# Redesigning a minibinder for Stage V sporulation protein S

An arginine stands out at the binding site of this target, Stage V sporulation protein S from the Terrabacteria group. It sits on a strand, near loops and a helix rich in small residues.

Target sequence, possibly one domain of the protein: METLRVSGKSRPNAVAGAIAALLRTQGEVEVQAIGPAAVNQAVKAIAIARGYIVPDQLDLQTQPAFVKLDLEEEERTAVRFTIASYKTQ

Starting minibinder, 92 residues: SSESPAERAARLARLAMSIANRAWDLVEKRSSSSKELDAVAAFQDTLLTAKSKEEILALRKKYPEIARGITEEELSKLADELPGVAFAKYQQ

A model of the two together, with the target as the first chain:
Amino acid sequence: METLRVSGKSRPNAVAGAIAALLRTQGEVEVQAIGPAAVNQAVKAIAIARGYIVPDQLDLQTQPAFVKLDLEEEERTAVRFTIASYKTQ
Amino acid sequence: SSESPAERAARLARLAMSIANRAWDLVEKRSSSSKELDAVAAFQDTLLTAKSKEEILALRKKYPEIARGITEEELSKLADELPGVAFAKYQQ
Repeated sequence: METLRVSGKSRPNAVAGAIAALLRTQGEVEVQAIGPAAVNQAVKAIAIARGYIVPDQLDLQTQPAFVKLDLEEEERTAVRFTIASYKTQ
Repeated sequence: SSESPAERAARLARLAMSIANRAWDLVEKRSSSSKELDAVAAFQDTLLTAKSKEEILALRKKYPEIARGITEEELSKLADELPGVAFAKYQQ
């Protein structure tokens, strides 16, 4: 499964394009976000990707989960979004 | 055998992500400052959206600390596929 990492400055439409490309061909992708601003950009990118895959007769579902990362001492939230596509008809 | 536009877009996305993930790994091991994470995100955004070979090949100079372990040859693999694909929608 391919993983995209994002920050609070990631462009949602750039990330969404990569999400859509992988969902079209592989049916799944993962997005990882460290901190609340990155989580915001990840959610935006996932929402935009839904629009990109409608013409392919696809939608997606996602499962967010907390992730423990081996970082310097820091109280940042890390969230992993597992994303899978499914055919709408 | 020939490659569909969708298969090509996915292959190029994987190549760009492989390069970007090595840059993410470097920054996360060395530092987790917001500025460095934001710089890696901008580096990744360029890899995902570049429209010219020149934009890709300039990345080592523009982001020297982030791109330290990423060779010009690796960037050339992606750059040589342009102007083929931004990962924008094919159906538009």

All structures and binding effects here are model predictions, and experiments might show something different. Substitutions are always in the binder, and each mutant is compared with the current lead, initially the starting design.

## Mutant 1

What does W24->Q do in helix 1?

Result: It ranks far worse. Binder W24 lies against target R5, V6 and S7, and with glutamine no reliable binding arrangement is predicted. A smaller polar side chain probably cannot replace the broad surface of the ring.

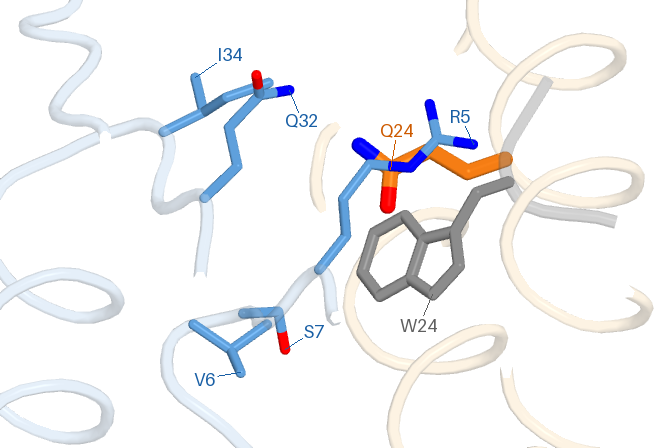
W24->Q overlaid on the earlier pose, with the old side chain gray, the new one orange, and target R5, V6, S7, Q32 and I34 blue. The close-ups each come from a single predicted structure, whose polar contacts are dashed; only those that persist from model to model count as bonds in the text.

## Mutant 2

How does W24->A fare alongside the loop substitution K89->F?

Result: The pair is computed to be strongly unfavorable. Alanine removes the ring that covers target R5 to S7, while binder K89 only grazes target R24. The mutant cannot be placed with confidence. Given mutant 1, the missing tryptophan is the likelier cause, though it is not isolated here.

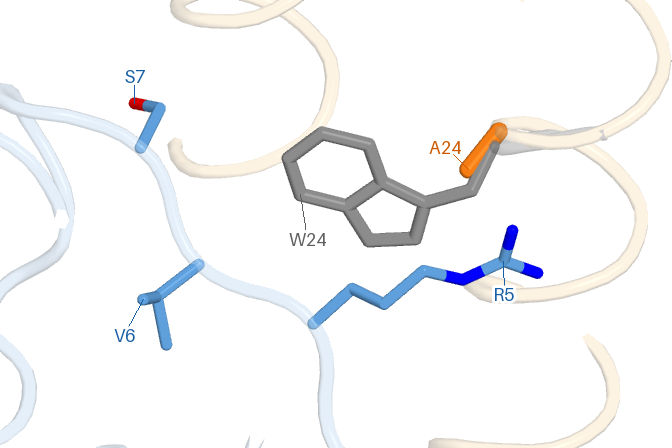
W24->A overlaid on the earlier pose, beside target R5, V6 and S7.

## Mutant 3

What follows from N21->E and E28->D, both in helix 1?

Result: The mutant ranks far worse. Binder N21 hydrogen-bonds to the backbone of target T3 and makes a backbone hydrogen bond with target R5, whereas glutamate finds no lasting contact. Binder D28 keeps the salt bridge to target R5. Suspicion therefore falls on position 21, where a carboxylate cannot donate a hydrogen bond as an amide does.

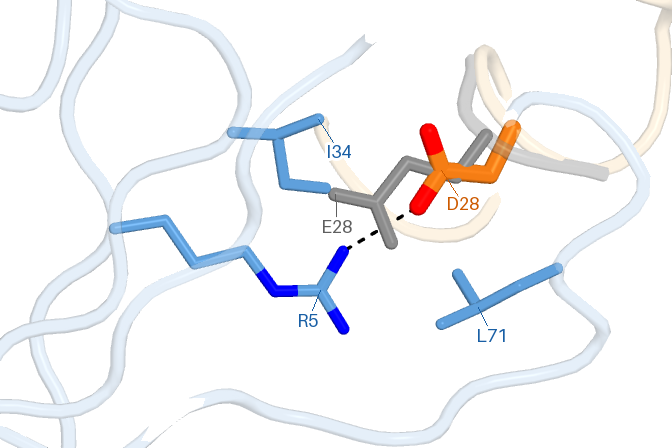
E28->D with target R5, I34 and L71.

## Mutant 4

How does D45->P in helix 2 affect the design?

Result: It is computed to be highly unfavorable. Binder D45 rests against target R11 and hydrogen-bonds to its backbone. Proline cannot make that side-chain bond and may also distort the helix, which could explain why no convincing complex emerges.

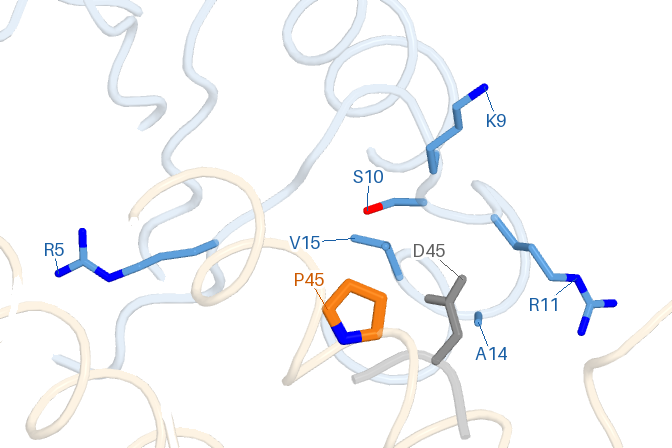
D45->P with target residues including S10, R11 and A14.

## Mutant 5

What about D38->T, also in helix 2?

Result: This ranks far worse. Binder D38 hydrogen-bonds to target S7 and lies against target K9, but with threonine the binder's placement is uncertain. Aspartate plausibly suits this lysine-bearing loop better than a neutral, branched side chain.

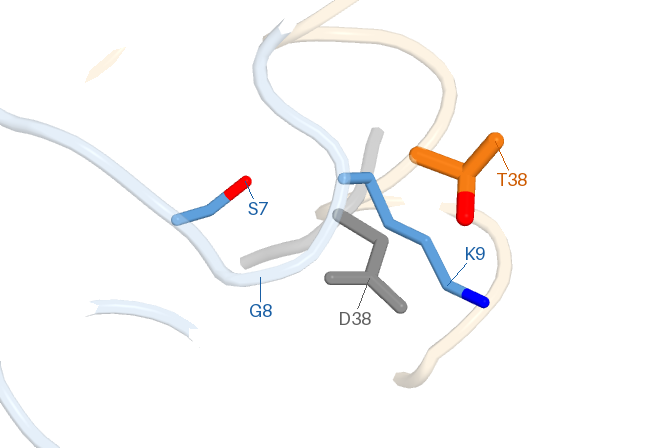
D38->T with target S7, G8 and K9.

## Mutant 6

What do A88->G and Q91->S do in the C-terminal loop?

Result: Together they rank better, and this mutant becomes the current lead. Binder A88 has no stable contact, but G88 forms a backbone hydrogen bond with target R24, as does its neighbour F87. Binder S91 gives up the glutamine's faint touch on target Y52. Glycine's flexibility may let the backbone turn toward the arginine, although neither substitution is tested alone.

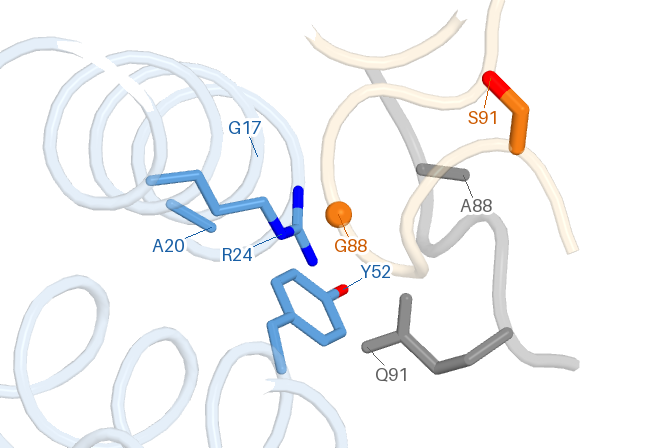
A88->G and Q91->S, with the old binder overlaid on the new pose, near target G17, A20, R24 and Y52.

## Mutant 7

How do Q44->D in helix 2 and F87->A in helix 5 perform?

Result: They are computed to be very unfavorable. In the current lead, Q44 hydrogen-bonds to the backbone of target R5, and F87 covers target G17 and A21. The mutant has no dependable predicted placement. Aspartate may be too short to reach the strand, and alanine too small to cover the helix; either could be responsible.

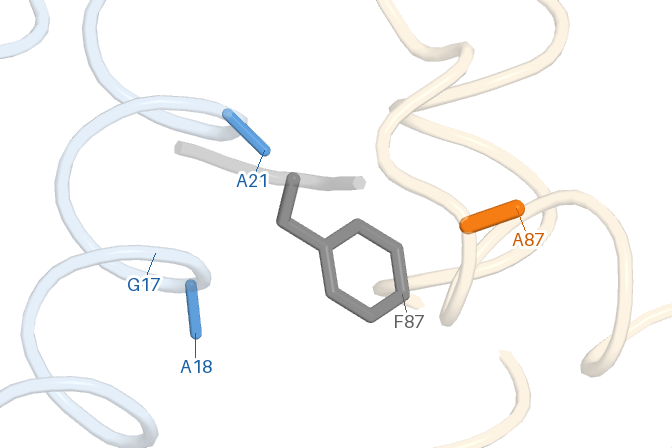
F87->A overlaid on the earlier pose, beside target G17, A18 and A21.

## Mutant 8

What happens with A13->Q and K29->E in helix 1?

Result: The design ranks far worse. Binder A13 only brushes target A21, while Q13 presses against target A21 and L22. Binder position 29 loses a marginal contact with target E72. Elsewhere, binder M17, L48 and F87 lose their packing with target L22, A14 and G17, respectively. The larger glutamine may wedge the surfaces apart, or the new glutamate may repel target E72.

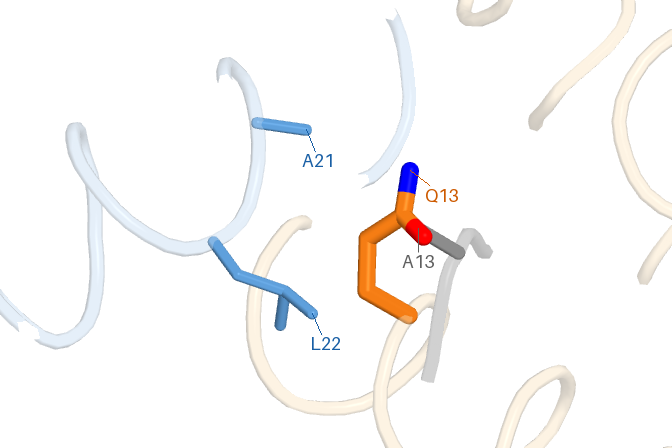
A13->Q with target A21 and L22.

## Mutant 9

Where does the loop substitution G88->K rank?

Result: It ranks worse, so glycine stays. Lysine makes no persistent contact, and the backbone hydrogen bonds from binder positions 87 and 88 to target R24 disappear. Alanine also lacks these bonds, which suggests that glycine permits a useful backbone shape.

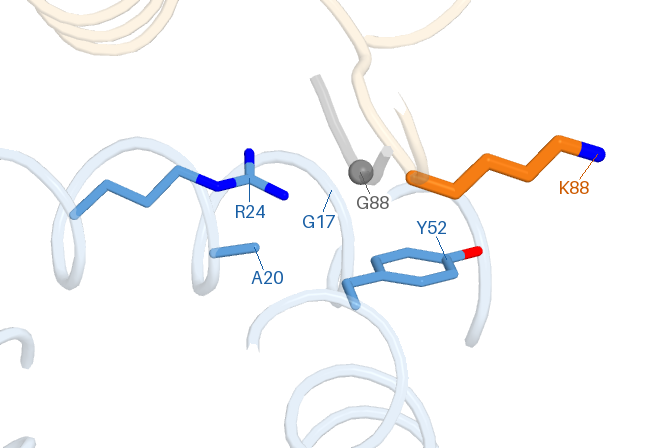
G88->K with target G17, A20, R24 and Y52.

## Mutant 10

What is the effect of M17->R with E28->D in helix 1?

Result: The combination is computed to be strongly unfavorable. Binder M17 nestles against target E2, T3, L4 and L22, and binder E28 pairs with target R5. The mutant yields no trustworthy complex. Because D28 keeps its salt bridge in mutant 3, the likelier problem is a charged arginine beside the target's leucines.

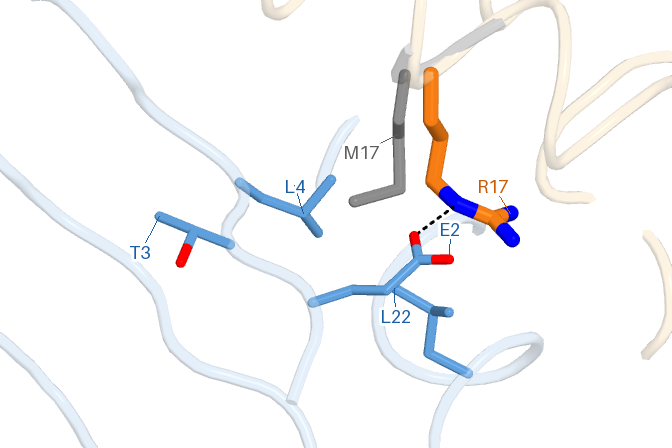
M17->R with target E2, T3, L4 and L22.

## Mutant 11

How does N21->W in helix 1 compare with the current lead?

Result: It ranks far worse. Tryptophan lies against target T3 and R5 but loses the asparagine's hydrogen bonds. Binder W24 also loses target V6, and binder D25 its salt bridge with target R5, although binder Y90 gains a hydrogen bond to target R24. Bulk here seems to disrupt a precise polar fit.

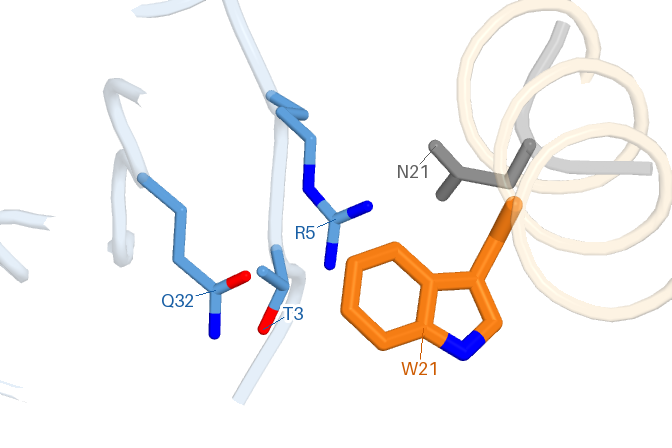
N21->W with target T3, R5 and Q32.

## Mutant 12

What comes of D38->S in helix 2 with F87->K in helix 5?

Result: This pair is computed to be highly unfavorable. Serine still touches target K9 but loses the hydrogen bond to target S7. Lysine keeps none of the phenylalanine's contacts with target G17, A21 and R24, and binder G88 lets go of that arginine too. Both the polar and the hydrophobic losses may contribute.

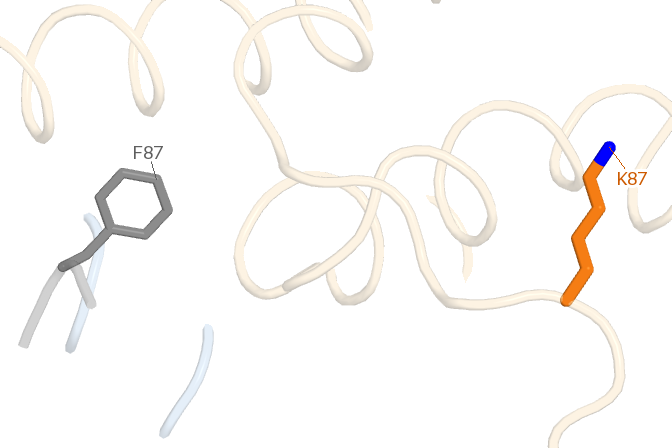
F87->K, with the old binder overlaid on the new pose and no target residue near enough to draw.

## Mutant 13

How do R14->Q in helix 1 and F87->W in helix 5 fare?

Result: They rank far worse. Binder position 14 keeps target E2 and trades target L22 for a hydrogen bond to target Q26. Binder W87 retains target G17 and R24 but not A21. Binder A13 gains target L22, while binder M17 loses target T3 and binder D38 its bond to target S7. These mixed changes do not clearly explain so large a drop.

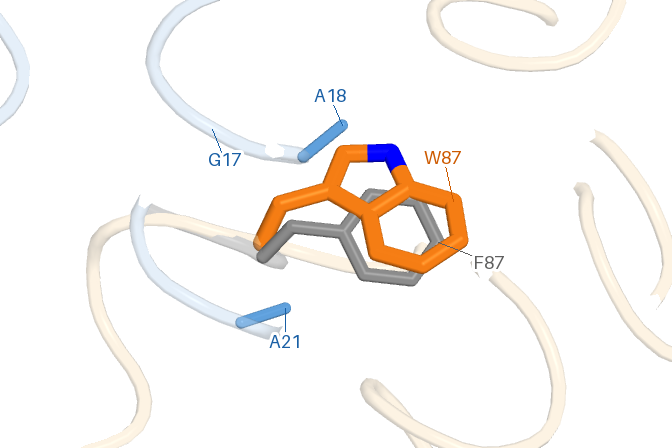
F87->W with target G17, A18 and A21.

## Mutant 14

What do L37->S and D45->V do in helix 2?

Result: They are computed to be very unfavorable. Binder L37 hardly reaches target S7, whereas binder D45 contacts target R11 and A14. How the mutant would dock is unclear. Valine, like proline, has no side-chain acceptor for the backbone of target R11, a plausible cause, though losing the leucine may also matter.

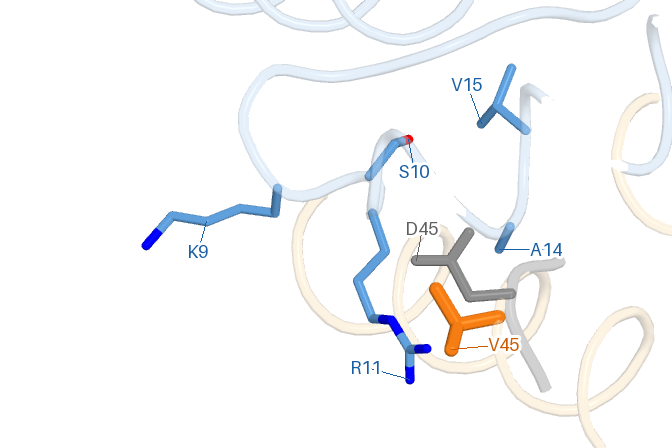
D45->V with target K9, S10, R11, A14 and V15.

## Mutant 15

What does M17->I change in helix 1?

Result: It is computed to be favorable and joins the current lead. Isoleucine keeps target E2 and L4 while giving up T3 and L22. Binder A13 now meets target L22, binder R14 hydrogen-bonds to target Q26, and binder F87 reaches target A18. The backbone bonds from binder F87 and G88 to target R24 are lost. A compact hydrophobic residue may let its neighbours settle well enough to outweigh that loss.

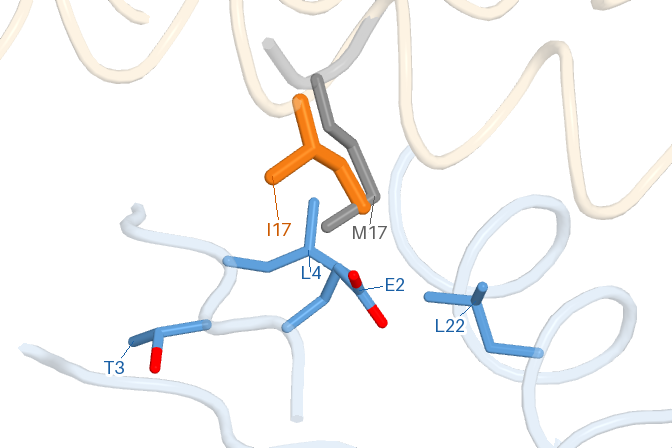
M17->I with target E2, T3, L4 and L22.

## Mutant 16

How does E28->T in helix 1 combine with D45->R in helix 2?

Result: The mutant ranks far worse. Threonine loses the salt bridge to target R5. Arginine still touches target R11 but loses the bond to its backbone and the contact with target A14. Contacts shift elsewhere too: binder S34 gains a hydrogen bond to target R76, while binder R14 loses its bond to target Q26. Removing acids beside the target's arginines is probably costly, but the substitutions cannot be separated.

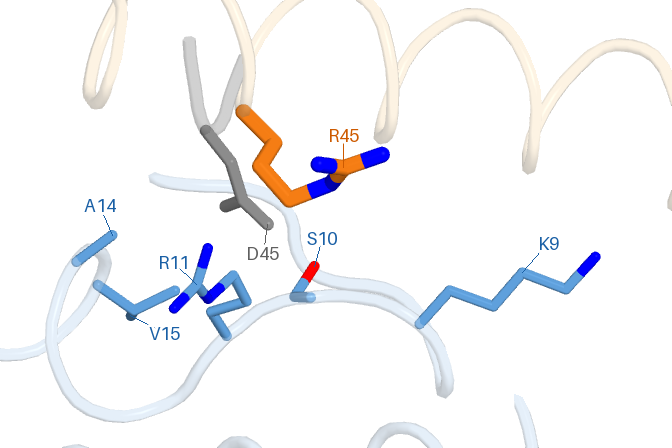
D45->R with target K9, S10, R11, A14 and V15.

## What this target wants from a binder

The best design is mutant 15, which carries M17->I, A88->G and Q91->S. It ranks far better than the start, and its interface is predicted with confidence.

Final sequence: SSESPAERAARLARLAISIANRAWDLVEKRSSSSKELDAVAAFQDTLLTAKSKEEILALRKKYPEIARGITEEELSKLADELPGVAFGKYSQ

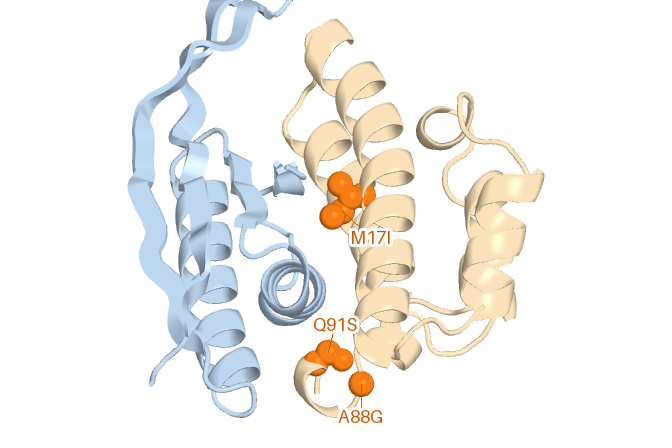
The final complex, with the target pale blue, the binder pale orange and the side chains that differ from the start as orange spheres.

Along the target's strand, the predictions favor a compact hydrophobic residue at binder position 17, a small hydrogen-bonding amide at 21 and a broad aromatic ring at 24. Binder D25 and E28 pair with target R5, and binder Q44 bonds to its backbone, though none is tested alone. At the target's S7 to R11 loop, aspartates are favored at binder positions 38 and 45. Against the target's helix, the preferred design has a flexible glycine at 88 and phenylalanine at 87, the latter supported only by paired substitutions.

The predictions argue against shrinking binder W24, enlarging N21 or replacing D38 or D45. Less directly, they discourage bulk at binder position 13 and positive charge at 17 or 87. Here, newly gained contacts do not make up for broken hydrogen bonds to the target's strand and adjoining loop.